# Editing a minibinder against a VOC domain-containing protein

The target was a VOC domain-containing protein.

Target sequence: MVKPIPDGYAELTAYLSVADTDEAIAFYSRAFGAKELSRYTAPDGTVPHAQIQIGNTIVMLSDESPATGLPGPKVLGGTPVTLYLFVEDVDATFARATQAGAEEKRPVQVHFFGDRTGQVIDPFGHRWTIASRVEEVSPAEFRRRADAYLRGKS

Starting binder sequence: PSPLVRKQRKMSEQYVLAAERSSNWKLVRRLMNYAIDFLKRMLRRGNPEDRRQIRAIHREYGRRLIAAGRRAARAQKAPSSELREAIRRVRSA

Here is the predicted structure of the unmutated complex.
């Protein structure tokens, strides 16, 4: 009997539509140290399916197909999703991402919730928060800080 | 044709068909722009023979893309300057 939840996969896995999967694999390798696990090139030259490993997570990719309901973020004019990536050294990874071609959206800074984060938009329009945890913040302390932050933000 | 030339044709078809199925000017304008962006990606990867074929495919599908742009712009009464600029960019790529 085949396993319904395959070994090596999290139960929830992101599947990203990009303008060019070949270019995306190269970009994610440079930016995030991604390792290619598989790539299927169809007879029409497109890549309808690929898998990469980023850290402990498998991410799936495909060439976008706007005419059949799978547009990428740039065709849509944005994305509601942020991919949150924990790394050992946020400053180094953020620099590699921008050097590889990502657009900086927010510089790296420490936030009240204990993460040092920066945000980029990759060349395909997907949004990434790159983070390193630098302080463990209890739920009670988080609530106090969040309330204080919101009062000062107004 | 090389795999790169085949990809250009398939993706041009994807952008044009999506544009032809929409009356939303903002979406069709984005599709016009991203057809050009995709062209540039393929031109960077292609050898001289591939690039000639890639440009020819872009011109072939560009006529339909411009027609879709005019239809969507009329349907939503888009500014004529936006339509003219979008058409100019498709033609000059």
């Amino acid at each position: 009997m085949v396993k319904p939840i395959p070994d090596g996969y999290a139960e929830l896995t992101a599947y990203l539509s990009v303008a060019d999967t070949d270019e995306a694999i190269a970009f994610y390798s440079r930016a995030f140290g991604a390792k290619e696990l598989s790539r299927y090139t169809a007879p029409d030259g497109t890549v309808p399916h690929a898998q990469i490993q980023i850290g402990n997570t498998i991410v799936m990719l495909s060439d976008e197909s706007p005419a059949t309901g799978l547009p990428g973020p740039k065709v849509l004019g944005g994305t509601p999703v942020t991919l949150y990536l924990f790394v050992e050294d946020v400053d180094a990874t953020f620099a590699r991402a921008t050097q590889a071609g990502a657009e900086e959206k927010r510089p790296v800074q420490v936030h009240f919730f204990g993460d040092r984060t920066g945000q980029v938009i990759d060349p395909f329009g997907h949004r990434w928060t790159i983070a390193s945890r630098v302080e463990e913040v209890s739920p009670a302390e988080f609530r106090r800080r969040a309330d204080a932050y919101l009062r000062g933000k107004s | 044709p090389s795999p790169l030339v085949r990809k250009q044709r398939k993706m041009s078809e994807q952008y044009v068909l999506a544009a032809e199925r929409s009356s939303n000017w903002k979406l069709v304008r984005r599709l016009m722009n991203y057809a050009i962006d995709f062209l540039k990606r393929m031109l960077r990867r292609g050898n001289p023979e591939d690039r000639r074929q890639i440009r020819a495919i872009h011109r072939e599908y560009g006529r339909r893309l411009i027609a879709a742009g005019r239809r969507a712009a009329r349907a939503q009464k888009a500014p004529s300057s936006e339509l003219r600029e979008a058409i100019r960019r498709v033609r000059s790529a």

All structures and changes in binding described here were predicted by computation, not observed in an experiment.

## Candidate 1

The first candidate made the edits Lys7Arg, Tyr34Asp and Arg45Ser in the starting binder, which served as the template, the best design so far. Lys7, on helix 1, formed salt bridges with target Asp20, Asp22 and Asp63. On helix 2, Tyr34 lay against target Lys74 and Val75, while Arg45 paired with target Asp20 and Asp22.

Computed binding went down sharply, and no reliable complex emerged. Losing a positive charge beside the target's aspartates may have hurt, but no edit could be singled out.

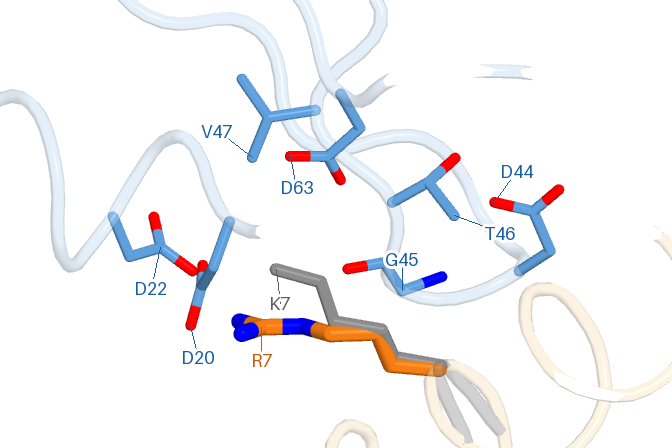
Lys7Arg overlaid on the template's pose near target Asp20, Asp22 and Asp63, with the old side chain gray, the new one orange and target residues blue. Dashes in these pictures mark polar contacts in a single prediction; only those that persist from model to model count as bonds in the text.

## Candidate 2

Gln14Glu changed a helix 1 residue that rested on target Ser65 and Pro66 and hydrogen-bonded to the backbone of target Ala67.

The candidate outperformed the template in silico and replaced it. Glu14 kept those contacts and added hydrogen bonds to the backbone and side chain of target Thr68. A carboxylate is a strong hydrogen-bond acceptor, which probably suited this loop.

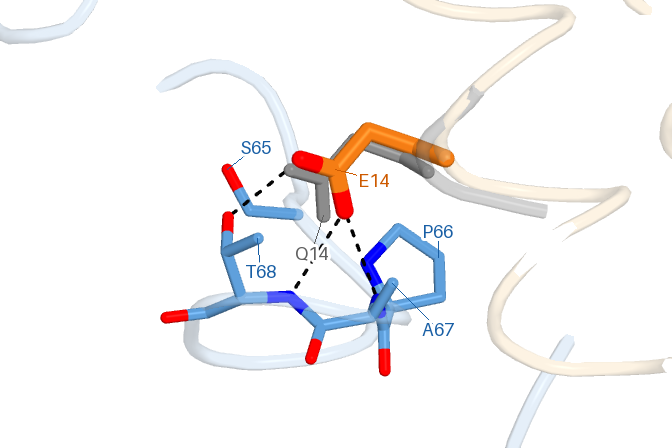
Gln14Glu beside target Ser65, Pro66, Ala67 and Thr68.

## Candidate 3

Lys7Arg was combined with Leu27Met and Arg44His. Lys7 engaged the three target aspartates, while on helix 2 Leu27 grazed target Val75 and Arg44 formed a salt bridge with target Glu23.

By the score, the result was far inferior, and its placement was uncertain. Arginine may have fitted poorly at position 7 despite keeping the charge, or the mostly neutral His44 may have forfeited a useful ion pair.

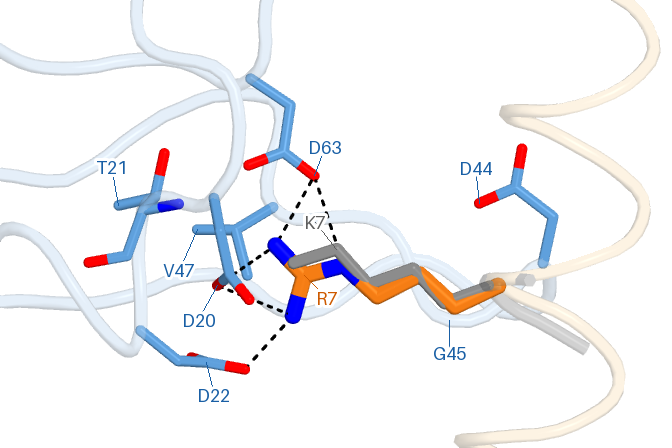
Lys7Arg near target Asp20, Asp22, Asp44 and Asp63.

## Candidate 4

Met11Pro altered a helix 1 residue that packed against target Glu64.

Computed binding went down steeply, with no dependable pose. Proline lacks the amide hydrogen needed within a helix, so it probably distorted this contact-rich segment.

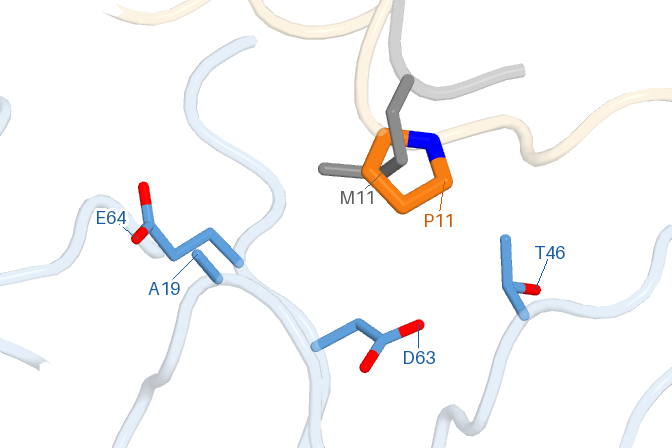
Met11Pro near target Thr46, Asp63 and Glu64.

## Candidate 5

The edits were Lys7Tyr, Arg30Tyr and Arg41Leu. Lys7 served the target's aspartate cluster. On helix 2, Arg30 hydrogen-bonded to the backbone of target Val75 and Leu76, and Arg41 paired with target Glu23 while lying near the like-charged target Lys74.

This candidate underperformed badly in silico and could not be placed with confidence. Removing three positive charges opposite a largely acidic surface was a plausible cause.

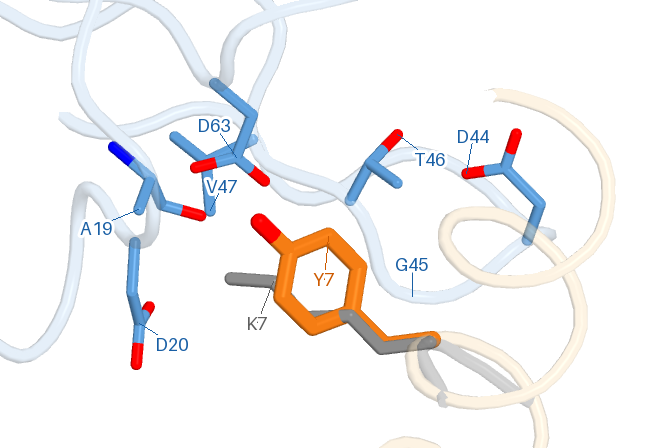
Lys7Tyr superimposed on the template's pose near target Asp20, Asp44 and Asp63.

## Candidate 6

Glu14Lys, Arg30Ala and Tyr34Arg came together. Glu14 had hydrogen-bonded to target Ala67 and Thr68, Arg30 to the backbone of target Val75 and Leu76, and Tyr34 had covered target Lys74 and Val75.

The combination was far inferior by the score and gave no trustworthy arrangement. Lys14 could not accept hydrogen bonds as glutamate had, and Arg34 may have been repelled by target Lys74.

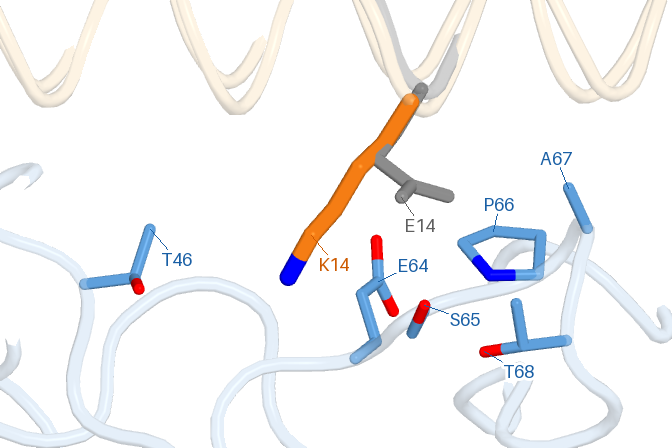
Glu14Lys beside target Ser65, Pro66, Ala67 and Thr68.

## Candidate 7

Arg30Asn, Tyr34Gln and Arg41Ile all fell on helix 2. Arg30 and Tyr34 met the target around Val75. Arg41 touched target Ala19, Glu23, Pro123 and Phe124, close to the positive charge of target Lys74.

Computed binding went up greatly, and this became the template. Asn30 kept a hydrogen bond to the backbone of target Val75, Gln34 gained one to target Glu64, and Ile41 packed on target Asp20 and Glu23. Elsewhere, binder Asp37 paired with target Lys74, binder Leu31 reached target Pro66, and binder Glu14 traded its bonds to target Thr68 for one to target Ser65. Smaller side chains and less repulsion may have let the helix settle better, though the credit belonged to the edits jointly.

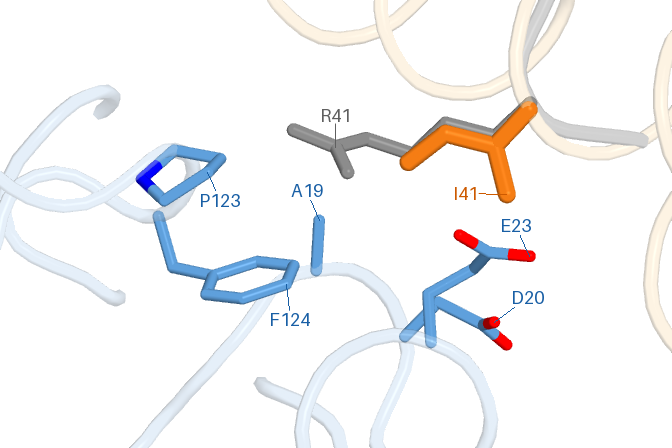
Arg41Ile among target Ala19, Asp20, Glu23, Pro123 and Phe124.

## Candidate 8

This candidate carried Glu14Lys, Arg21Val and Ile41Tyr. Glu14 hydrogen-bonded to target Ser65 and Ala67, Arg21 on helix 1 also bonded to the target's Ala67 backbone, and Ile41 lay on target Asp20 and Glu23.

It underperformed by a wide margin in silico, without a credible pose. The first two edits probably weakened the hold on the target loop, and tyrosine may have crowded position 41.

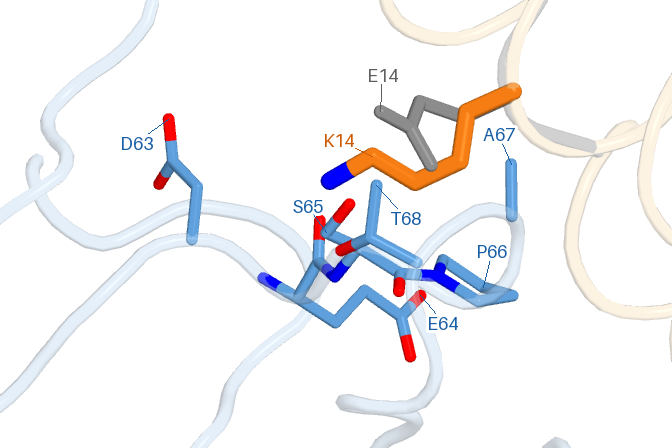
Glu14Lys laid onto the template's pose beside target Ser65, Pro66 and Ala67.

## Candidate 9

Lys7Asn was joined by Asn30Trp and Leu31Met. Lys7 bridged the target aspartates, Asn30 bonded to target Val75, and neighbouring Leu31 packed on target Pro66 and Val75.

A large drop in computed binding followed, and the pose was unresolved. The lost charge at position 7 and the bulk of tryptophan were both possible causes.

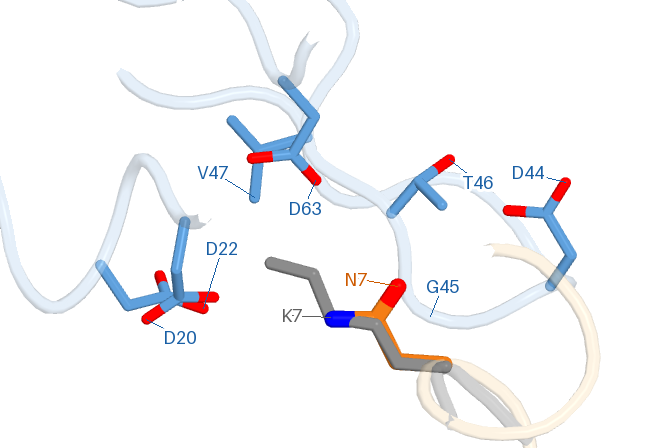
Lys7Asn overlaid on the template's pose near target Asp20, Asp22 and Asp63.

## Candidate 10

Lys7His was made alone. Besides its salt bridges, Lys7 had a backbone hydrogen bond with target Asp44 and packed on target Gly45 and Thr46.

The candidate was far inferior by the score. His7 preserved the backbone bond and packing and hydrogen-bonded to target Gly45 and Asp63, but all the salt bridges disappeared. Neutral hydrogen bonds apparently could not replace a charge in this acidic cluster.

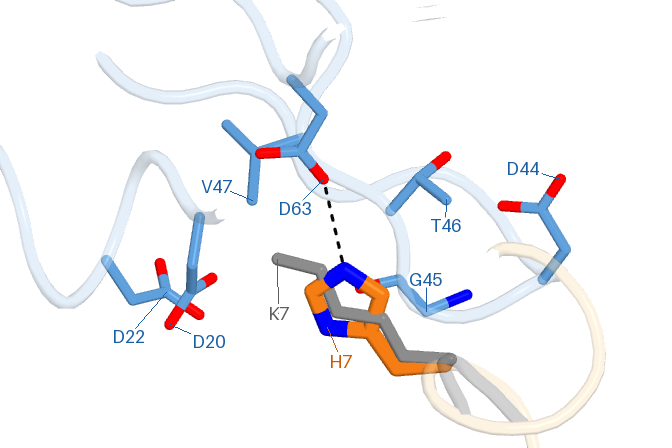
Lys7His among target Asp20, Asp22, Gly45 and Asp63.

## Candidate 11

The edits were Glu14Asp, Leu17Met and Asp37Glu. On helix 1, Glu14 bonded to target Ser65 and Ala67, and Leu17 brushed the latter. Asp37, on helix 2, paired with target Lys74.

Computed binding was essentially unchanged, and the template stayed. Asp14 retained the hydrogen bonds, Met17 remained marginal, and Glu37 made no persistent contact. The salt bridge to target Lys74 therefore seemed dispensable, unless the other edits offset its loss.

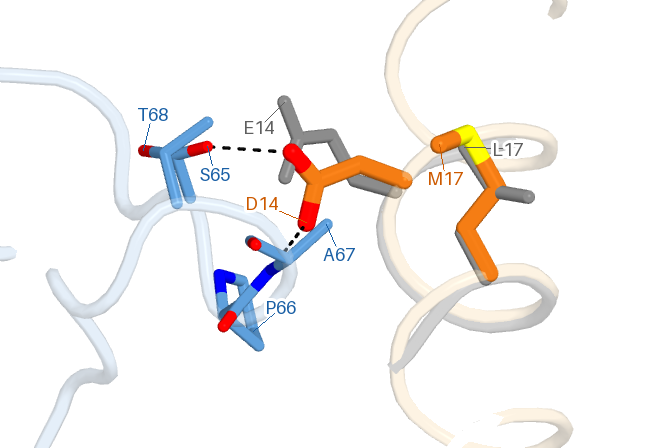
Glu14Asp and Leu17Met beside target Ser65, Pro66, Ala67 and Thr68.

## Candidate 12

Arg45Tyr replaced the helix 2 arginine that formed salt bridges with target Asp20 and Asp22.

In silico, it underperformed severely and found no convincing position on the target. Tyrosine could not supply those ion pairs, suggesting that the cluster needed a positive charge from each helix.

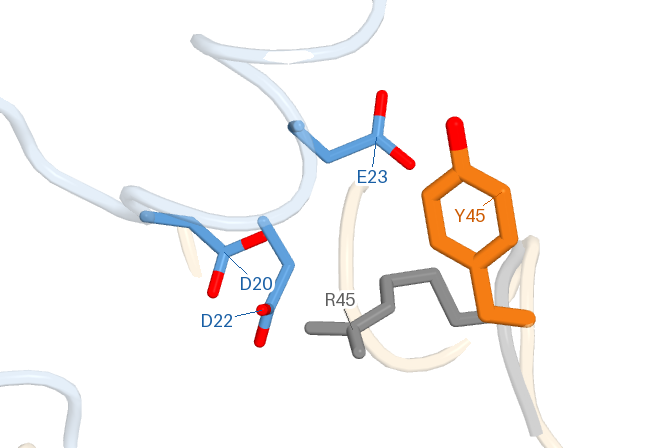
Arg45Tyr superimposed on the template's pose near target Asp20, Asp22 and Glu23.

## Candidate 13

Asn30Arg restored the starting residue where asparagine had packed on target Val75 and bonded to its backbone.

The two designs were about level by the score, so Asn30 was kept. Arg30 reached further, to target Leu76 and Gly77, without evident benefit. The gain in candidate 7 thus probably arose mainly at positions 34 or 41, or both.

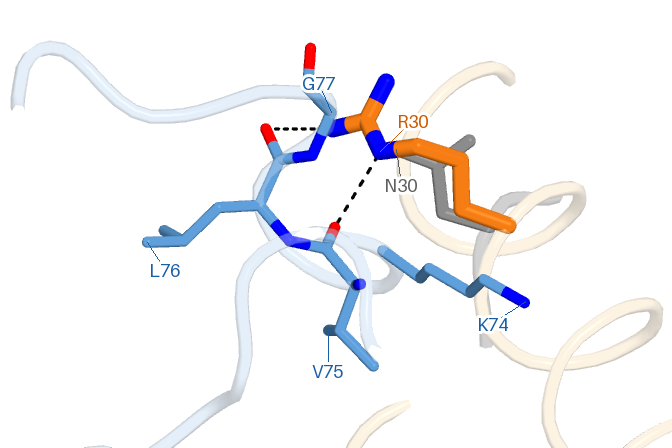
Asn30Arg beside target Val75, Leu76 and Gly77.

## Candidate 14

Met11His changed a residue that now packed on both Thr46 and Glu64 of the target.

Computed binding went down. His11 hydrogen-bonded to the backbone of target Ala19 and touched target Asp63, but gave up both earlier contacts. A rigid ring probably filled this space less well than flexible methionine.

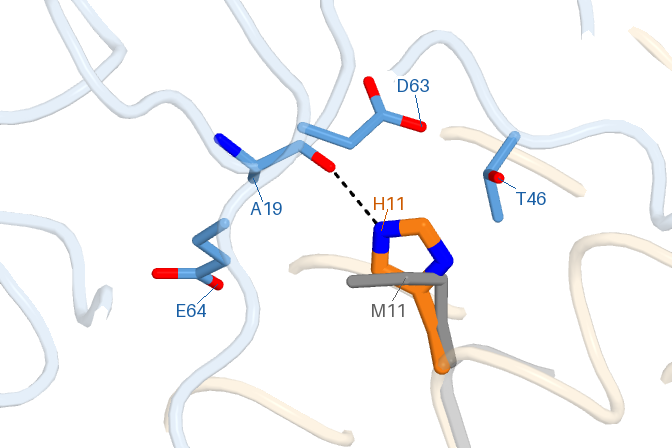
Met11His among target Ala19, Thr46, Asp63 and Glu64.

## Candidate 15

Met11Phe put a larger hydrophobic side chain at the same site, against target Thr46 and Glu64.

This candidate underperformed the template in silico. Phe11 packed on target Ala19, Thr46 and Asp63 but missed target Glu64, and binder Lys7 lost touch with target Thr46. Shape seemed to matter here beyond hydrophobicity alone.

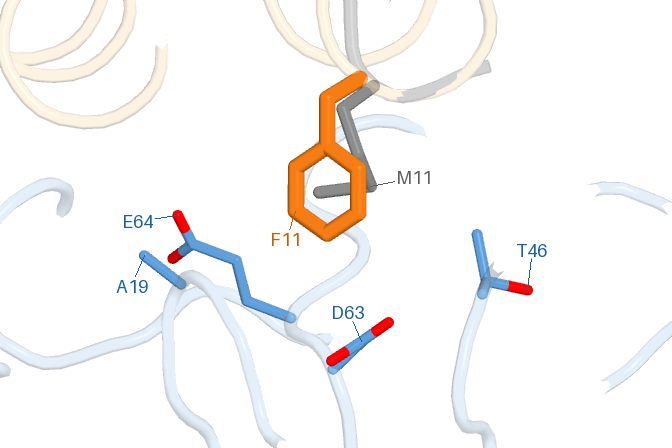
Met11Phe among target Ala19, Thr46, Asp63 and Glu64.

## Candidate 16

Tyr15Asn shortened a helix 1 residue that hydrogen-bonded to target Glu64 and packed on it and on target Pro66.

The score marked it as far inferior. Asn15 only skimmed target Pro66, and binder Met11, Glu14 and Gln34 each lost packing. The tyrosine probably supported the surrounding interface as well as making its own contacts.

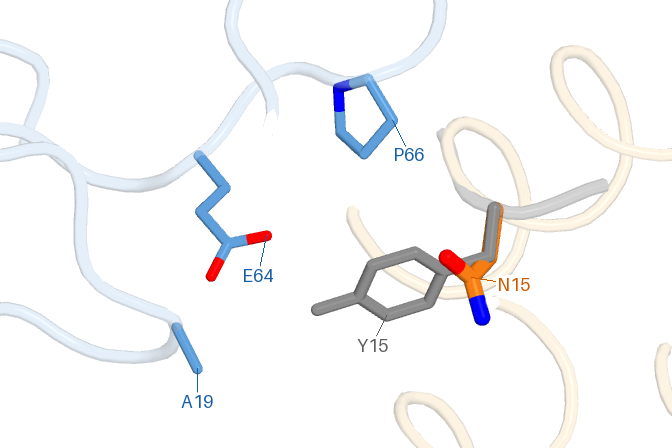
Tyr15Asn near target Ala19, Glu64 and Pro66.

## Candidate 17

Lys7Gln was combined with Asn30Arg and Ile41Val. Lys7 paired with the target aspartates, Asn30 met target Val75, and Ile41 rested on target Asp20 and Glu23.

Computed binding went down heavily, leaving no well-defined complex. Since Arg30 had been tolerated alone, suspicion fell on the uncharged Gln7, although the smaller Val41 may have contributed.

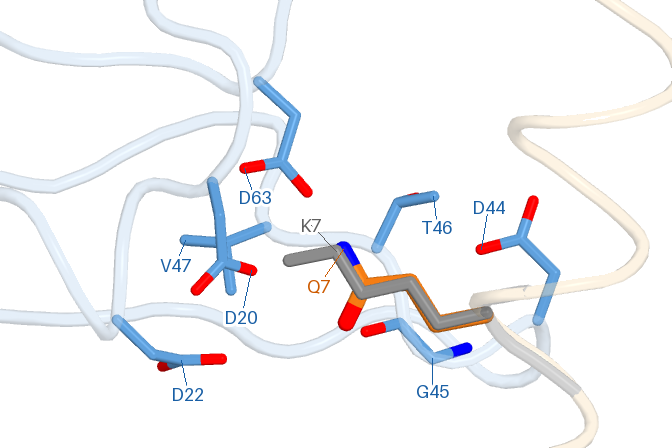
Lys7Gln laid onto the template's pose near target Asp20, Asp22 and Asp63.

## The final design

Candidate 7 was the best overall, carrying Gln14Glu, Arg30Asn, Tyr34Gln and Arg41Ile. It far outperformed the starting binder in silico, and its interface was predicted with confidence.

Final binder sequence: PSPLVRKQRKMSEEYVLAAERSSNWKLVRNLMNQAIDFLKIMLRRGNPEDRRQIRAIHREYGRRLIAAGRRAARAQKAPSSELREAIRRVRSA

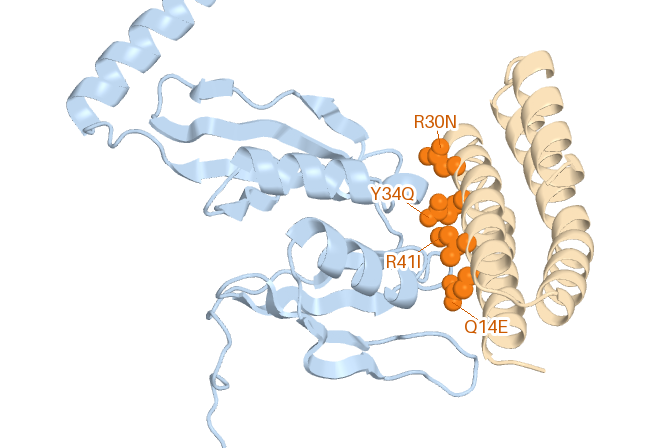
The final complex, with the target pale blue, the binder pale orange and side chains that differ from the start shown as orange spheres.

## What the target wanted from a binder

The predictions favored positive charges at the target's aspartate cluster: binder Lys7 facing Asp20, Asp22 and Asp63, and binder Arg45 facing the first two. Every candidate that altered either fared far worse, although only histidine at 7 and tyrosine at 45 were tested alone.

Along the target loop from Glu64 to Thr68, they favored a flexible methionine at binder position 11, a tyrosine at 15 and an acidic hydrogen-bond acceptor at 14. On helix 2, they favored Gln34 with Ile41, which together offered a hydrogen bond to target Glu64 and compact packing without a positive charge near target Lys74. Binder position 30 accepted asparagine or arginine, both of which bonded to the target's Val75 backbone.

The predictions argued against neutralizing binder positions 7 or 45, placing proline or an aromatic ring at 11, and shrinking Tyr15. Lysine at 14 was also suspect, though it appeared only alongside other edits.